Fitting an antibody Fv to a dodecin domain-containing protein

The surface covered by the binder comprised one face of a helix, the loop leading into it and the neighbouring strands of a dodecin domain-containing protein. All structures were computed, and each mutation's effect was inferred from predictions rather than measured.

Target sequence: MRWPEMGEVYKSIELVGTSKQNWADAVKNAYKEAKKTLRGIRNISILQSDVKVKEDEDLLIYRVRCQVNFEIEK

Starting antibody Fv: VH: EVQLVQSGAEVKKPGSSVKVSCKASGGTFNEYSSSWVRQAPGQGLEWMGVIIPLFGMTNYAQKFQGRVTITADESTSTAYMELSSLRSEDTAVYYCARSPIEEDNLKYWGQGTLVTVSS VL: NFMLTQPHSVSESPGKTVTISCTRSSGNIGDRDVQWYQQRPGSAPTTVIYENSKRPSGVPDRFSGSIDSSSNSASLTISGLKTEDEADYYCQSLGDNGDENVFGGGTKLTVL

Folding the sequences together gives this model.
Amino acid sequence: MRWPEMGEVYKSIELVGTSKQNWADAVKNAYKEAKKTLRGIRNISILQSDVKVKEDEDLLIYRVRCQVNFEIEK
Amino acid sequence: EVQLVQSGAEVKKPGSSVKVSCKASGGTFNEYSSSWVRQAPGQGLEWMGVIIPLFGMTNYAQKFQGRVTITADESTSTAYMELSSLRSEDTAVYYCARSPIEEDNLKYWGQGTLVTVSS
Amino acid sequence: NFMLTQPHSVSESPGKTVTISCTRSSGNIGDRDVQWYQQRPGSAPTTVIYENSKRPSGVPDRFSGSIDSSSNSASLTISGLKTEDEADYYCQSLGDNGDENVFGGGTKLTVL
Repeated sequence: MRWPEMGEVYKSIELVGTSKQNWADAVKNAYKEAKKTLRGIRNISILQSDVKVKEDEDLLIYRVRCQVNFEIEK
Repeated sequence: EVQLVQSGAEVKKPGSSVKVSCKASGGTFNEYSSSWVRQAPGQGLEWMGVIIPLFGMTNYAQKFQGRVTITADESTSTAYMELSSLRSEDTAVYYCARSPIEEDNLKYWGQGTLVTVSS
Repeated sequence: NFMLTQPHSVSESPGKTVTISCTRSSGNIGDRDVQWYQQRPGSAPTTVIYENSKRPSGVPDRFSGSIDSSSNSASLTISGLKTEDEADYYCQSLGDNGDENVFGGGTKLTVL
């Protein structure tokens, strides 16, 4: 877990990233979405991860709940 | 424009370890992945692993799992690759490469670091 | 993971056009972006094509990349060959699980 340096204040949002590939790609997908509207992303903390099993499609969906920490814009 | 400068050549004995550095300038350090690729004399390119500092994640090629450690230091804008239990077959030029996290490529390359493993 | 197979060598005369193939052994070539790197003797690789067909700034438009789903391959095409194009060329893409980079074996281009 990354913490702000002394005296810094960040905003955060939570996103759930998903991927058929792996958890890292799920985080990458959340990052791509966050980057569309956020500037100054400092880190992404993984809060929870799991795998959804879709038996009828023989498919695994990797899911990650991310906290995206970013700078406060002036 | 990202520029990458690697540490100098090294000569190592079998069984020892080597740590190669890669200092980046330009861009926001944590918005890039840092990958390591090596090339034995007369051979092709071989991917070793990657660090994505913003995600706190690393991934290593199966061949190097257990022997390679990739780290990064945002405060110095430097990535590191350490390879342990060196053998003569590890003699190679070691390259760092960086790319924006969202891209599936190795966009910027360092100049390479020759590591020679001999007794 | 899959393999990316390139011809060991190709050659062609100055001014002509050469195409270097990169065939994916399993899965679909279009599932991951393909990059192409040029490596001159004694030098680091440099990117000549990324995201299948895009050129970095400074790479001449005589370098082009393409994907062919029917042959499950990518191609690097160099038109108007110059002697300075003589180099090794590597294709690359991410592996099946997205974790590892897969390189082709490399193609030595000789310009005669």

Numbering runs sequentially along each chain, not by an antibody scheme. Binder residues are labelled heavy or light, and unlabelled residues belong to the target. At the outset, heavy CDR-H2 lay on a hydrophobic patch around V27, Y31 and I44, heavy CDR-H3 faced the helix's lysines, and the light chain reached Q21 and N22. Each trial was compared with the working design, the best sequence up to that point.

In the first trial, heavy M57L with light D31S made for a worse predicted binder. The methionine had rested against A24, V27 and I46, whereas the aspartate had no consistent partner. The variant could not be placed reliably. Branched leucine may have fitted less well than flexible methionine, but the two mutations were not separated.

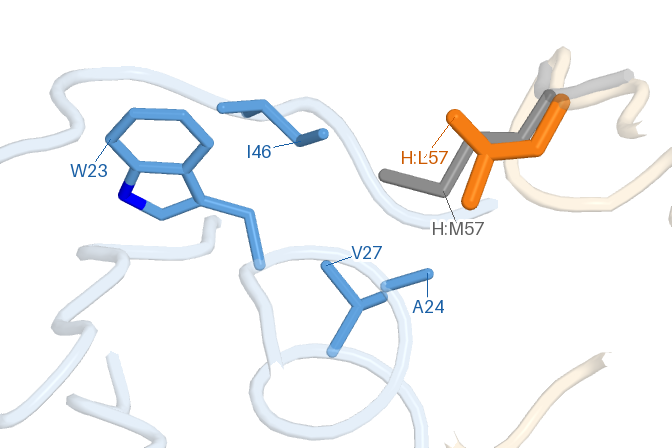
Heavy M57L beside target W23, A24, V27 and I46, with the old side chain gray, the new one orange and target residues blue. Here and below, any dashes link polar atoms that lie close in one sampled model; the description keeps to bonds found in a majority of the models.

When light R32E was introduced, predicted binding stayed about the same, and the arginine was kept. Glutamate in this CDR-L1 position still hydrogen-bonded to Q21 but no longer packed against it. Elsewhere, heavy E74 gained a salt bridge to R42. Because glutamine is neutral and can donate or accept hydrogen bonds, Q21 could plausibly accommodate either charge.

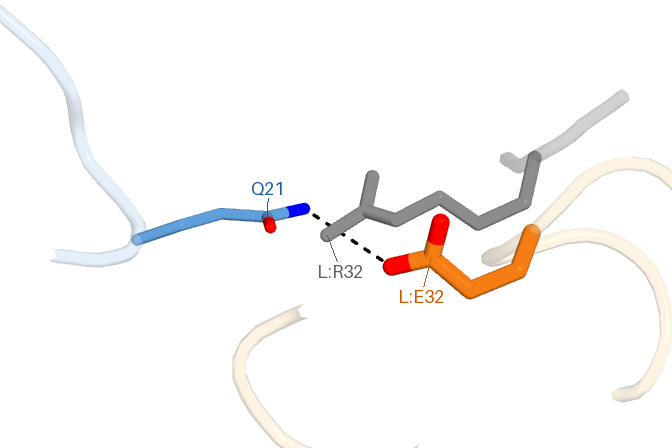
Light R32E beside target Q21.

What heavy G56R did was reduce predicted binding. This CDR-H2 glycine had made no lasting contact, and the variant's placement was uncertain, so contacts offered no explanation.

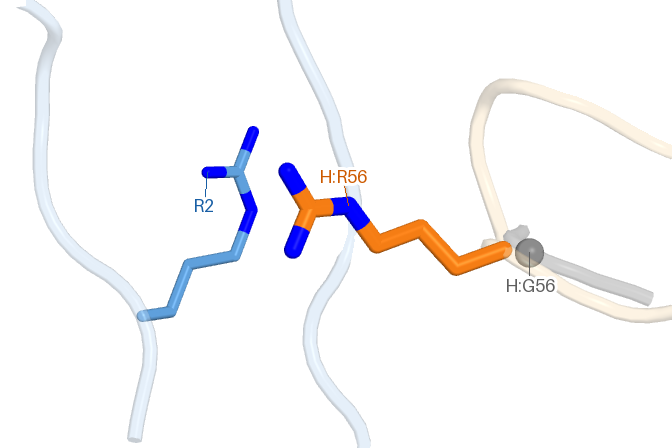
Heavy G56R near target R2.

For heavy G56R combined with heavy I101L, the prediction was essentially unchanged binding, and neither was adopted. The new arginine lay against R2, bringing like charges together, while leucine in CDR-H3 met Y31 as isoleucine had. Since the arginine alone had fared worse, leucine appeared to offset its cost.

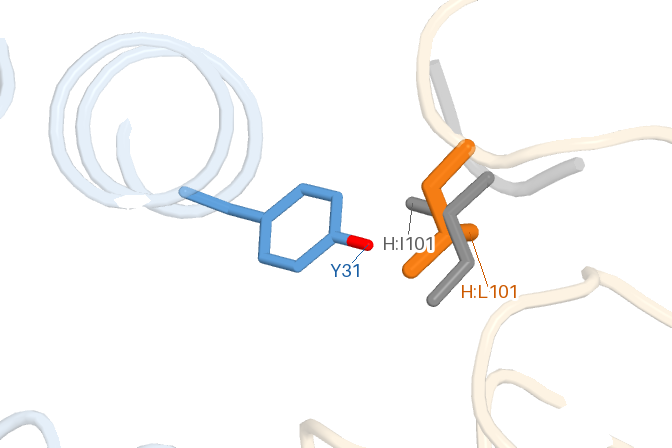
Heavy I101L beside target Y31.

Predicted binding by the heavy E103R variant trailed that of the working design. The CDR-H3 glutamate had only grazed K28, and no dependable arrangement emerged for arginine. Reversing a charge near a lysine-rich helix may have been costly even without close contact.

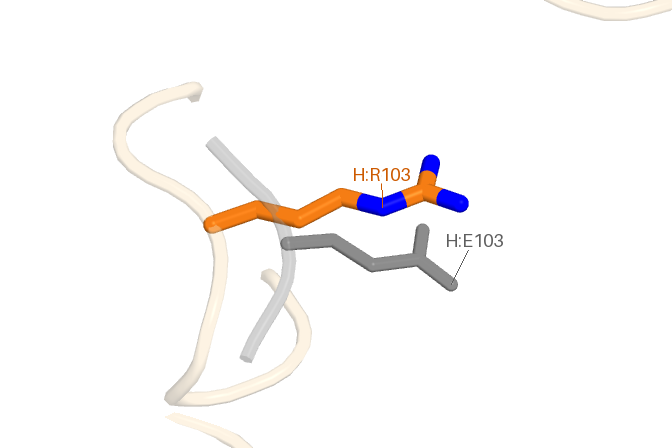
Heavy E103R, with no target residue near enough to be drawn.

Heavy G56R together with heavy E102D made for a poorer binder in the prediction. The glutamate had leaned on K32 and formed a salt bridge with K35, but the variant's contacts could not be established. Because heavy G56R was unfavorable by itself, the trial said little about aspartate.

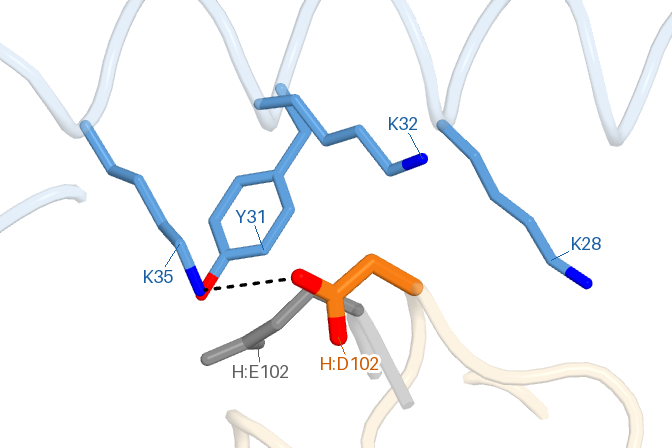
Heavy E102D with target K28, Y31, K32 and K35.

With heavy F55S introduced, modelled binding weakened. The phenylalanine in CDR-H2 had nestled among V27, K28, Y31 and I44, and the serine variant had no well-defined position on the target. A small polar side chain presumably could not replace the ring's broad hydrophobic contact.

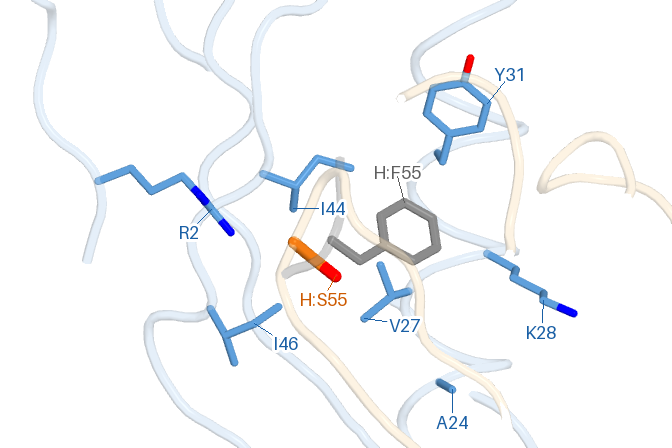
Heavy F55S among target residues including V27, K28, Y31 and I44.

The effect of heavy Y32H with heavy G56R was to lower predicted binding. Neither the CDR-H1 tyrosine nor the glycine had consistently touched the target, and the new complex was too uncertain to interpret. The arginine alone could have accounted for the decline.

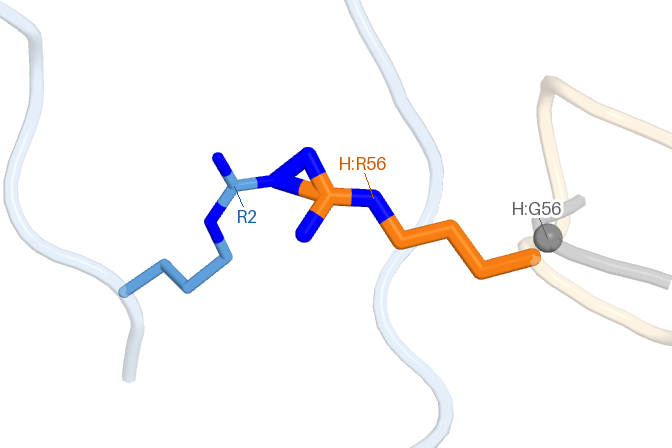
Heavy G56R in the double mutant, near target R2.

For heavy E31M with heavy L54V, the prediction was weaker binding. The CDR-H1 glutamate had merely brushed Y31 and K35, but the leucine had fitted against Y31, I41, R42 and N43 and shared a backbone hydrogen bond with I44. No trustworthy placement was found for the variant. Shorter, beta-branched valine may have disturbed that fit, although its effect was not isolated.

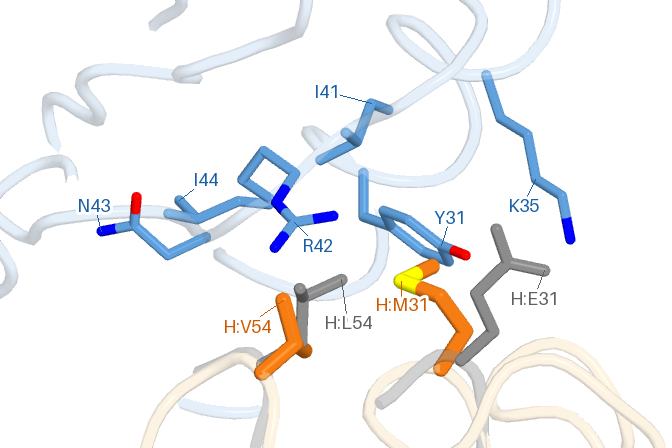
Heavy L54V and heavy E31M, laid onto the earlier design's pose, with target Y31, K35 and I41 to I44.

Predicted binding by the variant carrying light D31S and light R32K surpassed that of the working design, until then still the starting sequence, and both mutations were carried forward. Where arginine had engaged only Q21, lysine packed against it and hydrogen-bonded to Y62 and the backbone of K20 and Q21. Serine lightly touched K20, Q21 and D58. Light D33 also gained packing and a backbone hydrogen bond with Q21, and light L94 settled against the same residue. Lysine's compact charged tip may have let the loops sit closer.

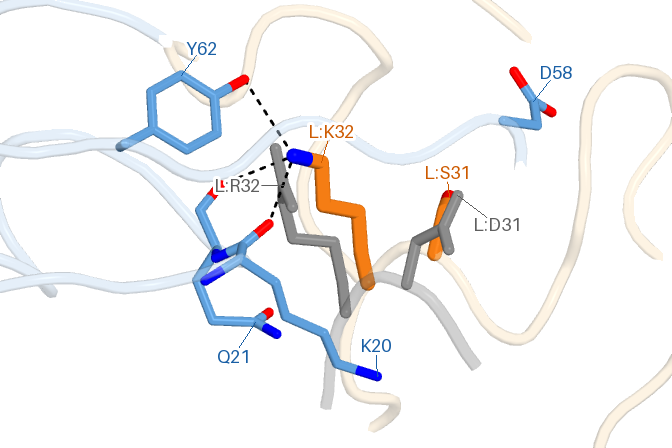
Light R32K and light D31S with target K20, Q21, D58 and Y62, the old binder laid onto the new pose.

Heavy L54F made for a worse predicted binder. Phenylalanine kept the leucine's packing partners and lay against I44, but the backbone hydrogen bond to I44 disappeared, as did the contact between heavy I101 and K28. The larger ring probably held the loop's backbone away from the strand.

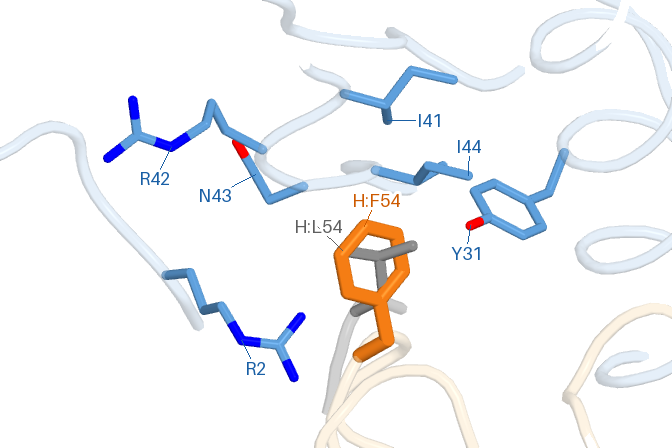
Heavy L54F with target R2, Y31 and I41 to I44.

When heavy G56R and light D99S were introduced, computed binding weakened. Unlike glycine, arginine reached R2 and N43, while heavy L54 lost contact with I41. Light D99 in CDR-L3 had by now no regular partner, and serine found none. Placing a bulky positive residue beside R2 was a plausible, though unproven, cause.

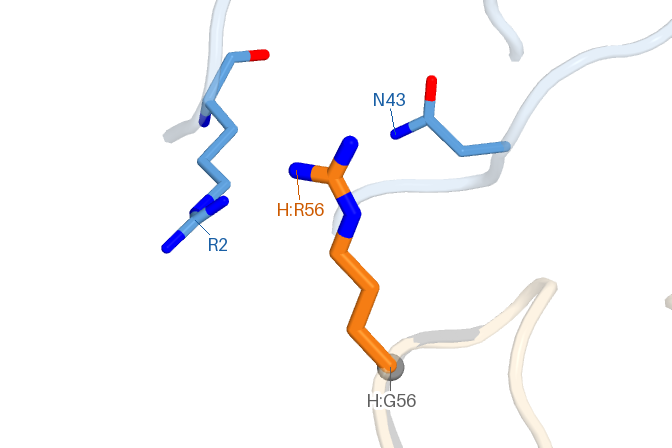
Heavy G56R beside target R2 and N43.

What heavy I101M, heavy E102D and light N97S did together was boost predicted binding, and all three entered the working design. Methionine retained isoleucine's contacts with K28 and Y31. Aspartate kept the K35 salt bridge and packed against Y31 and K35 instead of K32. Serine gave up a backbone hydrogen bond to Y62, and heavy L54 lost its I41 contact. Meanwhile, heavy D104 gained a salt bridge to K32 and no longer sat close to acidic D25. Better charge pairing may have outweighed the losses, but no single mutation could be credited.

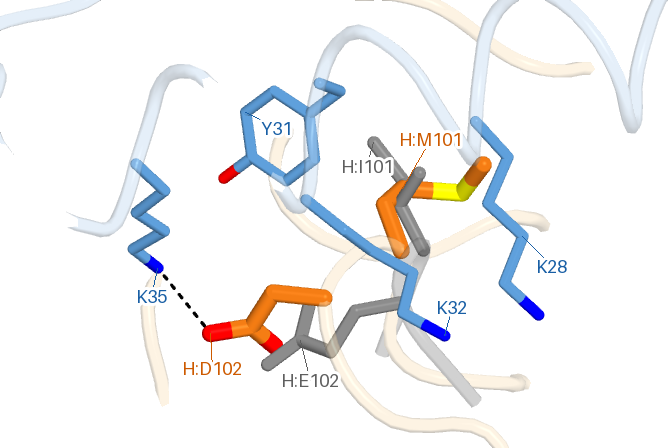
Heavy E102D and heavy I101M with target K28, Y31, K32 and K35.

For light G98S, the computed outcome was weaker binding. Glycine in CDR-L3 had made a backbone hydrogen bond to N22, whereas serine held no stable contact, suggesting that the bond relied on glycine's small size or flexibility. Light D99 now touched N22, but heavy D102 left Y31 and heavy D104 again approached D25.

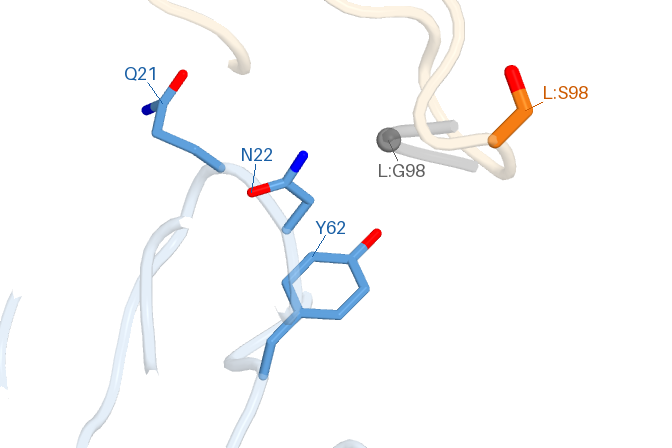
Light G98S near target Q21, N22 and Y62.

Predicted binding by the heavy M101L variant exceeded that of the working design, and leucine was carried forward. It touched only Y31, where methionine had also reached K28. Heavy D102 lost its Y31 contact and heavy D104 came close to D25, so the contacts did not explain the gain. Leucine may simply have suited the tyrosine's surface, consistent with its earlier apparent compensation for heavy G56R.

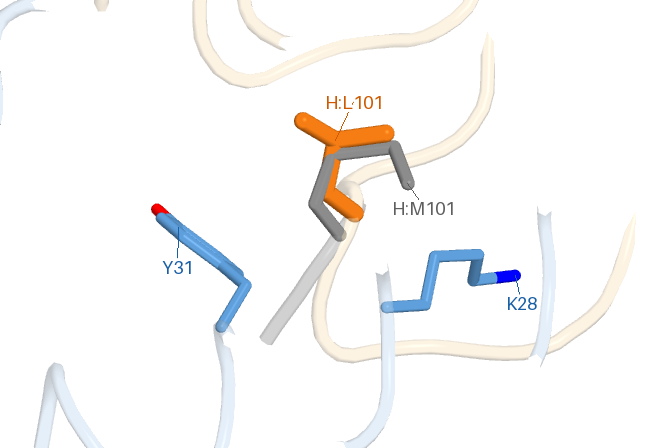
Heavy M101L beside target K28 and Y31.

Restoring two starting residues through light S31D and light S97N made for a binder predicted to be about as good, and the serines stayed. Aspartate skimmed D58 and L59 as well as K20 and Q21, and asparagine recovered its backbone hydrogen bond to Y62. In exchange, hydrogen bonds from light N28 to D58 and light K32 to Y62 were lost, along with light L94's contact with N22. This suggested that the serines had mattered less than the mutations that accompanied them.

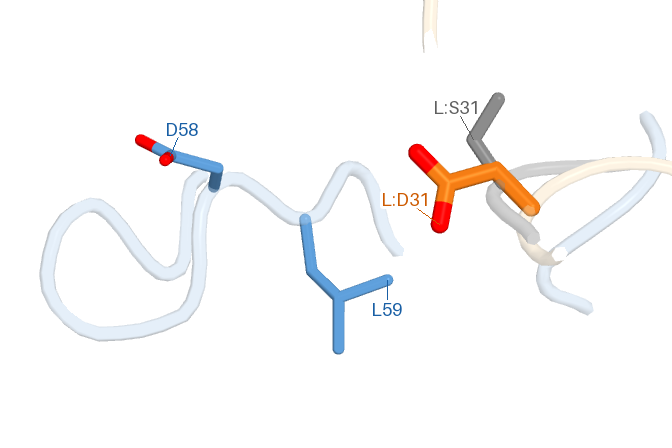
Light S31D near target D58 and L59.

The best design overall carried heavy I101L and E102D with light D31S, R32K and N97S. It was predicted to bind far better than the start, with moderate confidence in its modelled interface.

Final sequence: VH: EVQLVQSGAEVKKPGSSVKVSCKASGGTFNEYSSSWVRQAPGQGLEWMGVIIPLFGMTNYAQKFQGRVTITADESTSTAYMELSSLRSEDTAVYYCARSPLDEDNLKYWGQGTLVTVSS VL: NFMLTQPHSVSESPGKTVTISCTRSSGNIGSKDVQWYQQRPGSAPTTVIYENSKRPSGVPDRFSGSIDSSSNSASLTISGLKTEDEADYYCQSLGDSGDENVFGGGTKLTVL

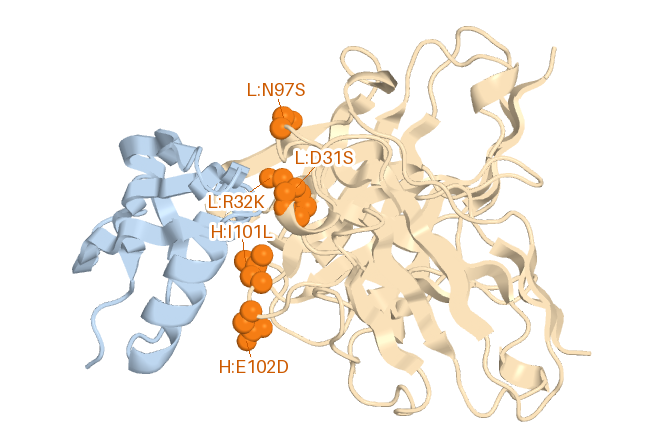
The whole final complex, with the target pale blue, the binder pale orange and side chains that differ from the start as orange spheres.

The predictions favored a hydrophobic CDR-H2, with heavy F55 against V27, K28, Y31 and I44, heavy M57 against A24 and I46, and heavy L54 sized to preserve its backbone bond to I44. Along the helix, they favored leucine at heavy 101 against Y31, surrounded by acidic side chains: heavy E31 and D102 paired with K35, and heavy D104 with K28 and K32. At the target loop, they favored designs with lysine at light 32 reaching K20, Q21 and Y62, supported by light D33 and L94, and glycine at light 98 beside N22. The changes to avoid were shrinking heavy F55 to serine, enlarging heavy L54 to phenylalanine, giving light G98 a side chain, and placing arginine at heavy 56 or 103, near the target's own positive charges.